# Reading a Nanobody Interface on a Colletotrichum Acetyltransferase

A loop proline, met by several aromatic side chains of the binder, is the landmark of this site on an acetyltransferase from Colletotrichum. The binder is a nanobody of 112 residues. All structures and changes in binding described here are computed, not measured.

Target sequence: MPTSSALILKPATLEDVPALTEVWFAAFAHDPEISRLWPDTPRVRAWWDDANRGDILGKPFQRFVKVVDPGAADARGRPRIAAWAKWDTSMPAERGRRYPSWCEDMPAEVCDAFIGKEEKERGRVMGDEAHYCELPLHPVRVAC

Starting binder sequence: EVQLVESGGGLVQAGGSLRLSCVASGITVEESFLAWYRQPPGNERDWVATIDKDELYYADSVKGRFTVSRDNAKNTLYLQMNSLEPEDTATYYCWDYLRFIWGQGTLVTVSS

Here is the predicted structure of the unmutated complex.
Amino acid sequence: MPTSSALILKPATLEDVPALTEVWFAAFAHDPEISRLWPDTPRVRAWWDDANRGDILGKPFQRFVKVVDPGAADARGRPRIAAWAKWDTSMPAERGRRYPSWCEDMPAEVCDAFIGKEEKERGRVMGDEAHYCELPLHPVRVAC
Amino acid sequence: EVQLVESGGGLVQAGGSLRLSCVASGITVEESFLAWYRQPPGNERDWVATIDKDELYYADSVKGRFTVSRDNAKNTLYLQMNSLEPEDTATYYCWDYLRFIWGQGTLVTVSS
């Protein structure tokens, strides 16, 4: 029996990072607020690559997970990533900075305001719990 | 059952060298995505270096002084530390990105 229709859940690695960025932009292409904060330019894509790479390398409390479709291939011939999410298992004191400094193509004051609003909402929903989902910024909302 | 066991820590004078070992069981180092972290006294754990297949990544503070390698026959990850400085004093940990496990750590003390 072929099982190629089943999606596979795996940890993401560094070689996945460009594909994670591709999935992110594809998912938010039609959200005008997200597109204003993160315009789809080469600099912003590189910024996302850098942000996700740094999180994978340096933040063991963040667990990157991908959903793989084994029946399809990406541009590099690897199994297509249909979705991904980031679990943050830290207590608030352990997190450090969420994002690196904004790049030139991003509206810094608006981005700062958006992050402040998002942090406030995350505190309201998640409270003091040890881990939660990154709900508003990723293409897959893992049931949390 | 997956385990990571670090060893090779000790007291060394500034300018000296040490080689740390991380012996893995339950996984194959060659196929793993692993890192070295360190925790200076009274501080959080800081990333030091990563091996992902054949790709090596280093924190800026250790580039040129530290080298990661592995011995697949011994299923061991190494951290060669040269030109050690007092600020390299820390407990050094091995980390498995795929299974989310830490080793117990090995203490390195660099005296001036």
């Amino acid at each position: 029996m072929p099982t190629s229709s089943a999606l596979i859940l795996k940890p993401a690695t560094l070689e996945d990072v460009p594909a994670l960025t591709e999935v992110w932009f594809a998912a938010f292409a039609h959200d005008p607020e997200i597109s204003r904060l993160w315009p789809d330019t080469p600099r912003v894509r590189a910024w996302w690559d850098d942000a996700n790479r740094g999180d994978i390398l340096g933040k063991p409390f963040q667990r990157f997970v991908k959903v793989v479709d084994p029946g399809a291939a990406d541009a590099r011939g690897r199994p297509r990533i249909a979705a991904w999410a980031k679990w943050d298992t830290s207590m608030p004191a352990e997190r450090g900075r969420r994002y690196p400094s904004w790049c030139e193509d991003m509206p810094a004051e608006v981005c700062d305001a958006f992050i402040g609003k998002e942090e406030k909402e995350r505190g309201r929903v998640m409270g003091d719990e040890a881990h939660y989902c990154e709900l508003p910024l990723h293409p897959v909302r893992v049931a949390c | 059952e997956v385990q990571l066991v670090e060893s090779g820590g000790g007291l060394v004078q500034a300018g000296g060298s040490l080689r740390l070992s991380c012996v893995a069981s339950g996984i194959t180092v060659e196929e793993s995505f692993l890192a070295w972290y360190r925790q200076p006294p009274g501080n959080e754990r800081d990333w030091v270096a990563t091996i992902d297949k054949d790709e090596l990544y280093y924190a800026d503070s250790v580039k040129g002084r530290f080298t990661v390698s592995r011995d697949n026959a011994k299923n061991t990850l190494y951290l060669q530390m040269n030109s050690l400085e007092p600020e390299d004093t820390a407990t050094y940990y091995c980390w498995d990105y795929l299974r989310f496990i830490w080793g117990q750590g090995t203490l390195v003390t660099v005296s001036s």

Numbering runs sequentially along each chain and follows no antibody scheme. Each variant is compared with the parent, the best design so far.

## 1. Glutamine in place of Phe33

Problem: The binder's Phe33, in CDR1, rests against target Thr13, Leu14 and Ile56. Assess whether a variant with glutamine here is predicted to gain or lose affinity.

Solution: It is predicted to lose a great deal, and Phe33 stays. No reliable binding pose emerges, which suggests that this parent depends on the ring's packing.

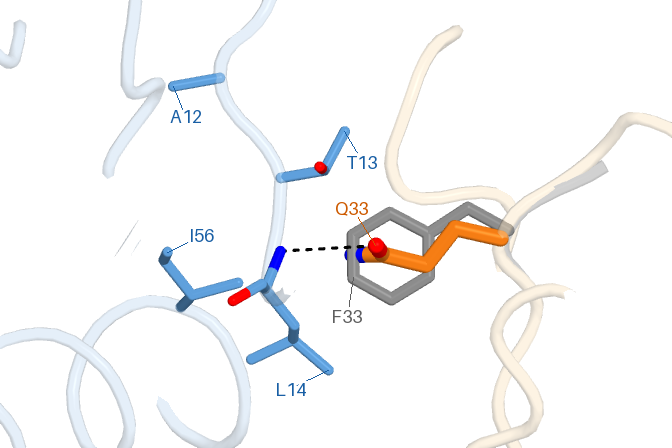
Glutamine (orange, new) in place of Phe33 (gray, old), with target Ala12, Thr13, Leu14 and Ile56 in blue. Throughout, dashed lines are the polar contacts of just the one model drawn; the text counts only contacts that most of the models share.

## 2. Glutamate in place of Arg99

Problem: The binder's Arg99, in CDR3, makes no lasting contact with the target. What happens to predicted binding when glutamate replaces it?

Solution: Predicted binding stays about level, and the parent is kept. Glutamate makes no lasting contact either, so the reversed charge presumably lies too far from the target to matter.

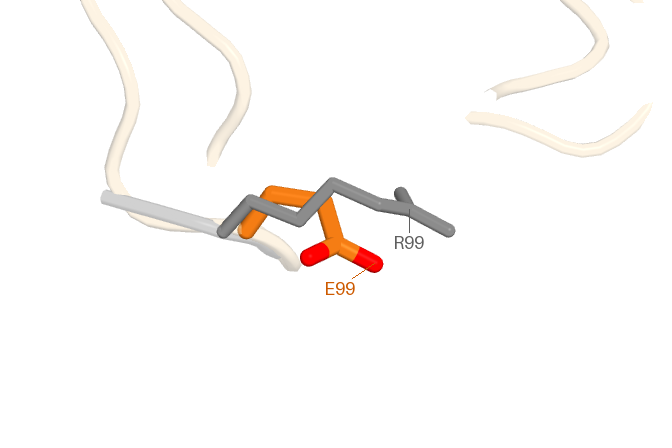
Glutamate in place of Arg99, with no target residue near enough to draw.

## 3. Phenylalanine in place of Tyr97

Problem: The binder's Tyr97, in CDR3, touches target Leu57 and hydrogen-bonds to its backbone. Judged by predicted affinity, is a phenylalanine variant worth synthesizing?

Solution: No, it is predicted to bind far worse, and Tyr97 stays. The variant cannot be placed on the target with confidence. Only a hydroxyl is removed, which points to a need for hydrogen bonding here.

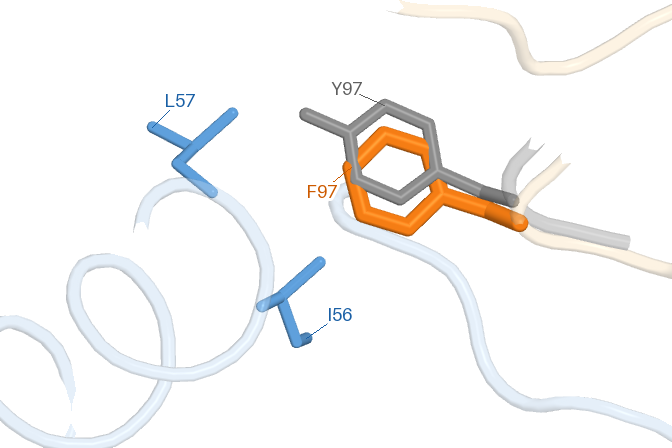
Phenylalanine in place of Tyr97, beside target Ile56 and Leu57.

## 4. Glutamine in place of Asp52

Problem: The binder's Asp52, in CDR2, only grazes target Thr13, Leu14 and Glu15. Is mutation to glutamine expected to enhance or reduce affinity?

Solution: It is expected to enhance affinity, and this variant becomes the parent. Gln52 hydrogen-bonds to target Glu15. Binder Trp47 gains a hydrogen bond to the backbone of target Leu57, while binder Tyr97 leaves that leucine to touch target Ile56 and bond to the backbone of Ala12. A longer polar side chain may reach the target more easily and let its neighbors settle.

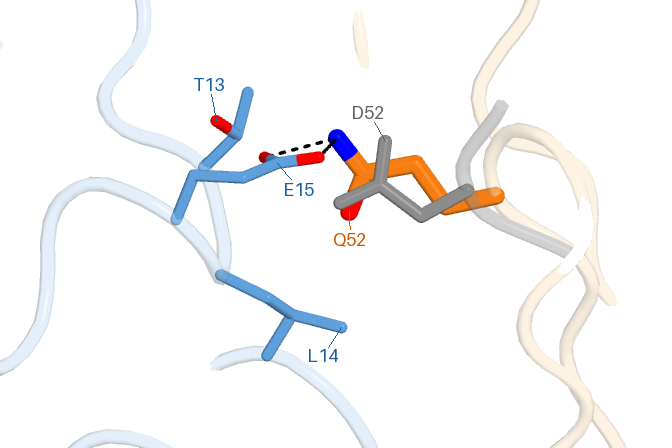
Glutamine in place of Asp52, beside target Thr13, Leu14 and Glu15.

## 5. Isoleucine in place of Gln52

Problem: The binder's Gln52 hydrogen-bonds to target Glu15. Does isoleucine in its place enhance predicted binding?

Solution: No, predicted binding falls sharply, and Gln52 stays. No dependable pose is found. A branched, nonpolar side chain is probably a poor neighbor for the target's glutamate.

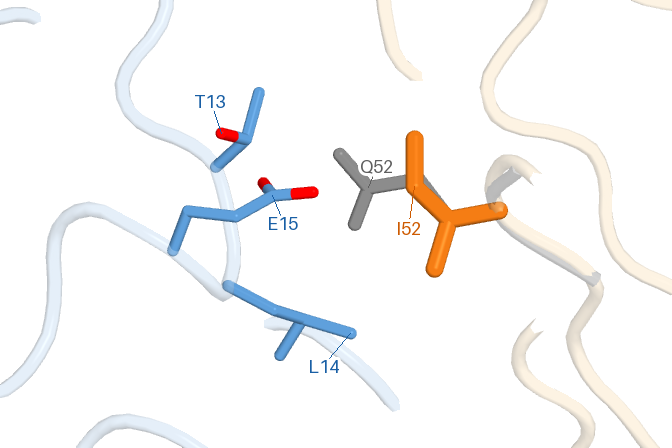
Isoleucine in place of Gln52, laid onto the parent's pose beside target Thr13, Leu14 and Glu15.

## 6. Tryptophan in place of Phe100

Problem: The binder's Phe100, in CDR3, lies against target Arg63. Could tryptophan give the binder a tighter modelled hold?

Solution: No, the modelled hold is much looser, and Phe100 stays. The variant's placement is uncertain. Tryptophan often stacks well on arginine, but its double ring may be too bulky here.

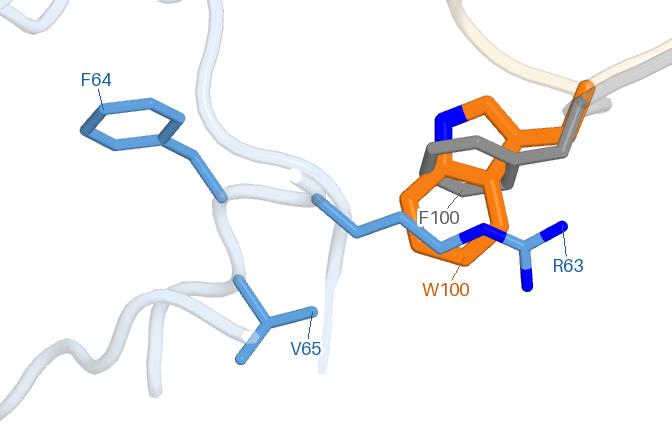
Tryptophan in place of Phe100, beside target Arg63, Phe64 and Val65.

## 7. Isoleucine in place of Leu98

Problem: The binder's Leu98, in CDR3, contacts target Pro11. Is the isoleucine variant expected to gain or lose affinity?

Solution: It is expected to lose heavily, and Leu98 stays. Isoleucine still touches Pro11, but the binder shifts. Its Trp47 and Tyr97 lose their hydrogen bonds to the target backbone, and its Gln52 loses the bond to target Glu15. Branching close to the main chain may distort the CDR3 loop.

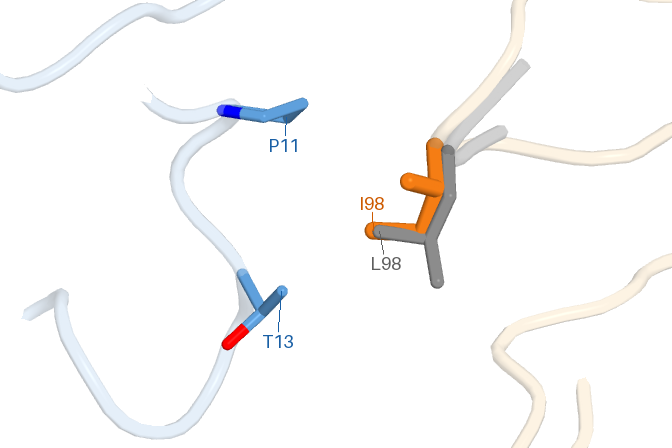
Isoleucine in place of Leu98, beside target Pro11 and Thr13.

## 8. Isoleucine in place of Tyr97

Problem: The binder's Tyr97 now nestles against target Ala12, Thr13 and Ile56, hydrogen-bonding to the Ala12 backbone. What happens to computed binding with isoleucine here?

Solution: Computed binding deteriorates severely, and Tyr97 stays. No trustworthy pose emerges. Like phenylalanine, isoleucine has no side-chain group that can hydrogen-bond, a plausible common cause of both losses.

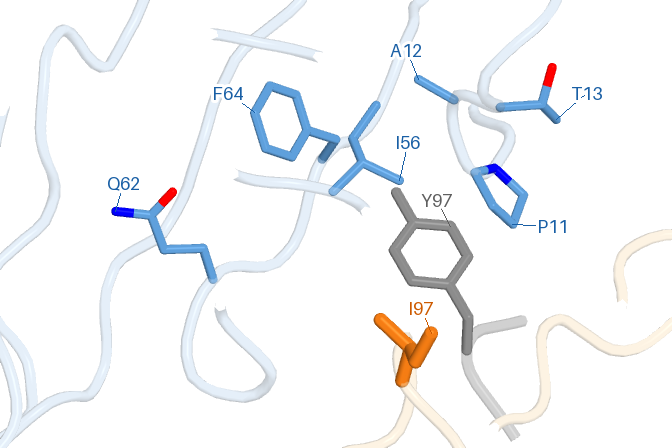
Isoleucine in place of Tyr97, among target residues including Ala12, Thr13 and Ile56.

## 9. Tyrosine in place of Phe100

Problem: The binder's Phe100 leans on target Arg63. If higher predicted affinity is the goal, is a tyrosine variant worth making?

Solution: No, it is predicted to bind far worse, and the parent stands. The mutation adds only a hydroxyl, and without a reliable pose the contacts cannot explain so large an effect.

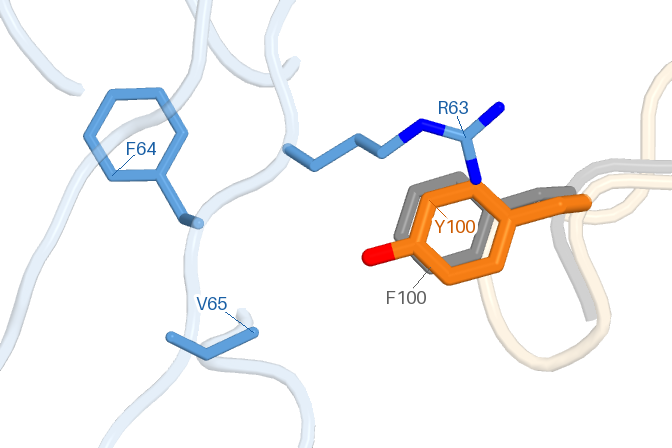
Tyrosine in place of Phe100, laid onto the parent's pose beside target Arg63, Phe64 and Val65.

## 10. Glutamate in place of Gln52

Problem: The binder's Gln52 shares a hydrogen bond with target Glu15. Is mutation to glutamate expected to be affinity-enhancing or affinity-reducing?

Solution: It is expected to be neither, and Gln52 stays. Glu52 gives up that bond and rests against target Leu14. Since glutamate matches glutamine while aspartate and isoleucine trail it, length and polarity seem to matter more than charge or this particular bond.

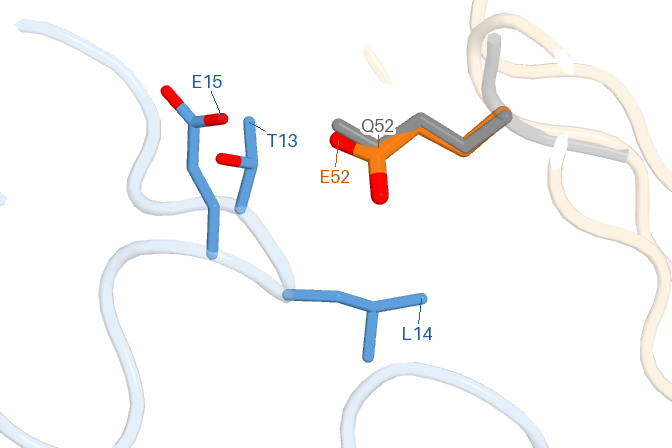
Glutamate in place of Gln52, beside target Thr13, Leu14 and Glu15.

## 11. Glutamine in place of Phe33, alongside Gln52

Problem: The binder's Phe33 still contacts target Thr13, Leu14 and Ile56. With Gln52 in the parent, does glutamine at position 33 enhance predicted binding?

Solution: Yes, predicted binding improves, and this variant becomes the parent. Gln33 touches target Leu14 and hydrogen-bonds to its backbone. Binder Lys53 gains packing against target Glu15, and binder Tyr57 against target Arg53, although the binder's Trp47 and Gln52 lose their hydrogen bonds.

This variant differs from variant 1 only at position 52, so the mutation's value depends on that residue. Gln52 may support a pose in which Gln33 can reach the target backbone.

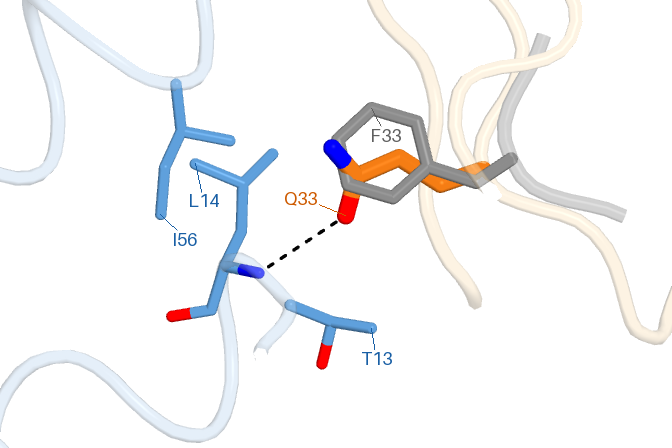
Glutamine in place of Phe33, beside target Thr13, Leu14 and Ile56.

## 12. Tyrosine in place of Phe100, alongside Gln33

Problem: In this parent, binder Phe100 contacts target Pro60, Phe61, Gln62, Arg63 and Thr89. Could tyrosine tighten the predicted hold?

Solution: No, the predicted hold stays similar, and Phe100 is kept. Tyr100 touches only Arg63, and binder Lys53 loses its packing against target Glu15. The sole difference from variant 9 is the binder's Gln33, which may anchor the complex enough to tolerate the hydroxyl.

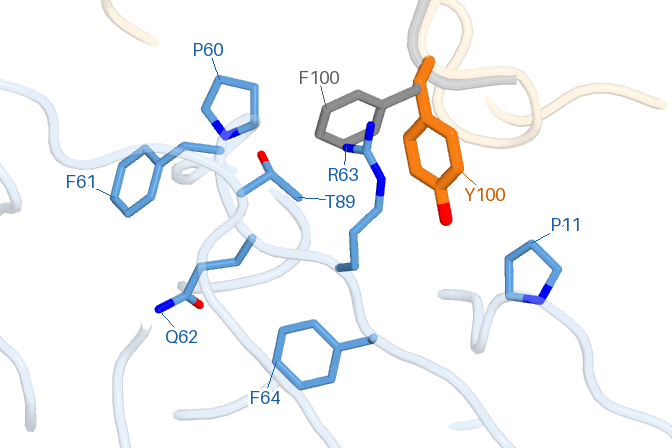
Tyrosine in place of Phe100, among target residues including Pro60, Arg63 and Thr89.

## 13. Isoleucine in place of Tyr57

Problem: The binder's Tyr57, in CDR2, spans target Leu14, Arg53 and Leu57. Assess whether the isoleucine variant is predicted to gain or lose affinity.

Solution: A large loss is predicted, and Tyr57 stays. Isoleucine reaches only target Leu57. A new salt bridge from binder Glu55 to target Arg53 apparently cannot make up for the ring's broad coverage.

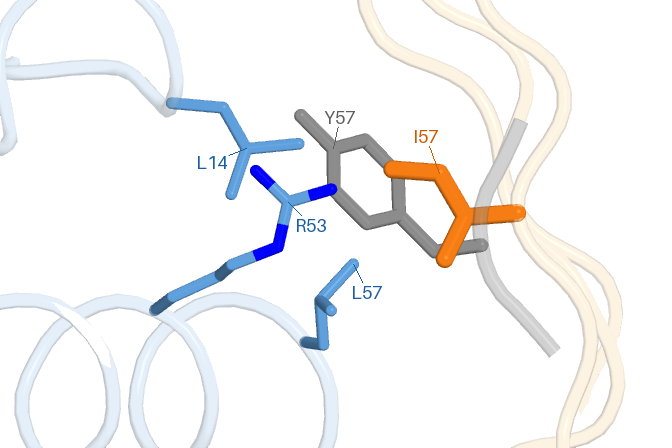
Isoleucine in place of Tyr57, beside target Leu14, Arg53 and Leu57.

## 14. Histidine in place of Tyr97

Problem: The binder's Tyr97 touches target Ala12, Thr13 and Ile56 and bonds to the Ala12 backbone. What happens to modelled binding when histidine replaces it?

Solution: Modelled binding stays about level, and the parent is kept. His97 preserves the backbone bond and the Thr13 contact. Binder Gln33 also meets target Thr13, and binder Gln52 hydrogen-bonds to that threonine and to the backbone of target Glu15. A ring that can hydrogen-bond appears to be what this position needs.

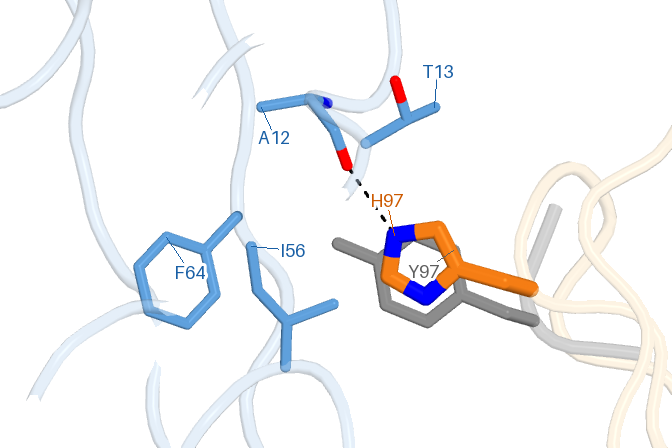
Histidine in place of Tyr97, beside target Ala12, Thr13, Ile56 and Phe64.

## 15. Phenylalanine in place of Trp95

Problem: The binder's Trp95, in CDR3, sits against target Pro60. Going by predicted affinity, is a phenylalanine variant worth synthesizing?

Solution: No, it is predicted to bind worse, and Trp95 stays. Phenylalanine still meets Pro60, and binder Gln52 gains a hydrogen bond to target Thr13. However, binder Tyr97 loses its backbone bond and its packing against target Ala12 and Thr13, so the larger ring may help position it.

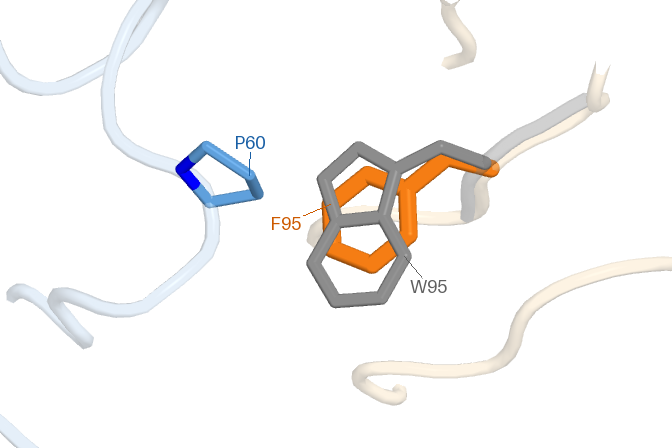
Phenylalanine in place of Trp95, beside target Pro60.

## 16. Methionine in place of Leu98

Problem: The binder's Leu98 rests on target Pro11. Is mutation to methionine expected to raise or lower affinity?

Solution: Neither is expected, and Leu98 stays. Methionine touches target Pro11 and also Thr13. Like leucine and unlike isoleucine, it is unbranched at the first side-chain carbon, which may be why it fits.

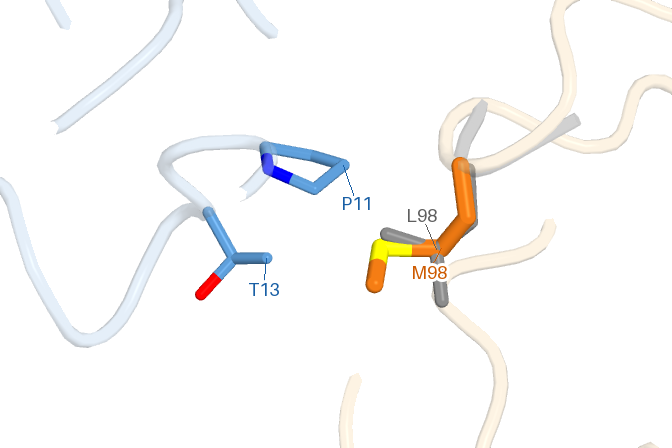
Methionine in place of Leu98, beside target Pro11 and Thr13.

## 17. Isoleucine in place of Gln33

Problem: The binder's Gln33 touches target Leu14 and hydrogen-bonds to its backbone. Does the isoleucine variant enhance predicted binding?

Solution: No, it reduces predicted binding, and Gln33 stays. Isoleucine contacts target Thr13 instead. The binder's Lys53, Tyr57 and Tyr97 lose packing against target Glu15, Arg53 and Thr13, respectively. Glutamine's backbone bond probably helps seat this part of the interface.

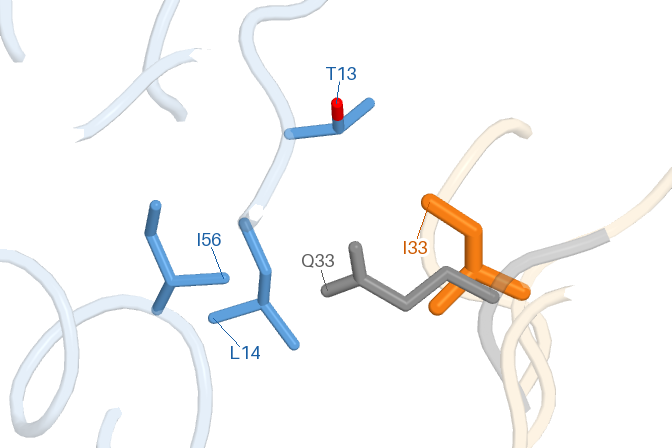
Isoleucine in place of Gln33, beside target Thr13, Leu14 and Ile56.

## What this target wants

The best design is variant 11, with glutamine in place of both Phe33 and Asp52. It is predicted to bind far better than the starting design, although confidence in its modelled interface is only moderate.

Final binder sequence: EVQLVESGGGLVQAGGSLRLSCVASGITVEESQLAWYRQPPGNERDWVATIQKDELYYADSVKGRFTVSRDNAKNTLYLQMNSLEPEDTATYYCWDYLRFIWGQGTLVTVSS

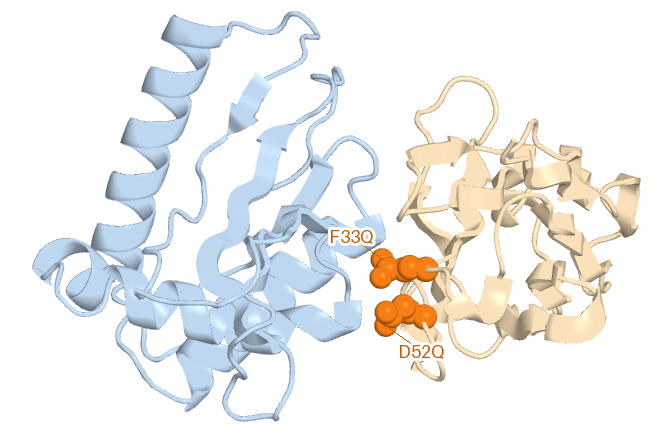
The whole final complex, with the target pale blue, the binder pale orange and the side chains that differ from the start as orange spheres.

The predictions favor aromatic packing around target Pro60, supplied by the binder's Tyr37, Trp95, Phe100 and Trp102. Binder Trp47 and Thr50 cover target Leu57, and binder Lys53 forms a salt bridge with target Glu15. Of these binder positions, only 95 and 100 are tested, and no substitute improves on tryptophan and phenylalanine, respectively.

Along target Pro11 to Glu15, the predictions favor a binder with a hydrogen-bonding ring at 97 (tyrosine or histidine), a long polar side chain at 52 (glutamine or glutamate) and, once Gln52 is present, glutamine at 33. They also favor leucine or methionine at 98 and a broad tyrosine ring at 57.

They disfavor isoleucine at binder positions 33, 52, 57, 97 and 98, phenylalanine at 95 or 97, and tryptophan at 100. They also weigh against pairing Gln33 with Asp52, or Tyr100 with Phe33, so each mutation is best judged in the parent that will carry it.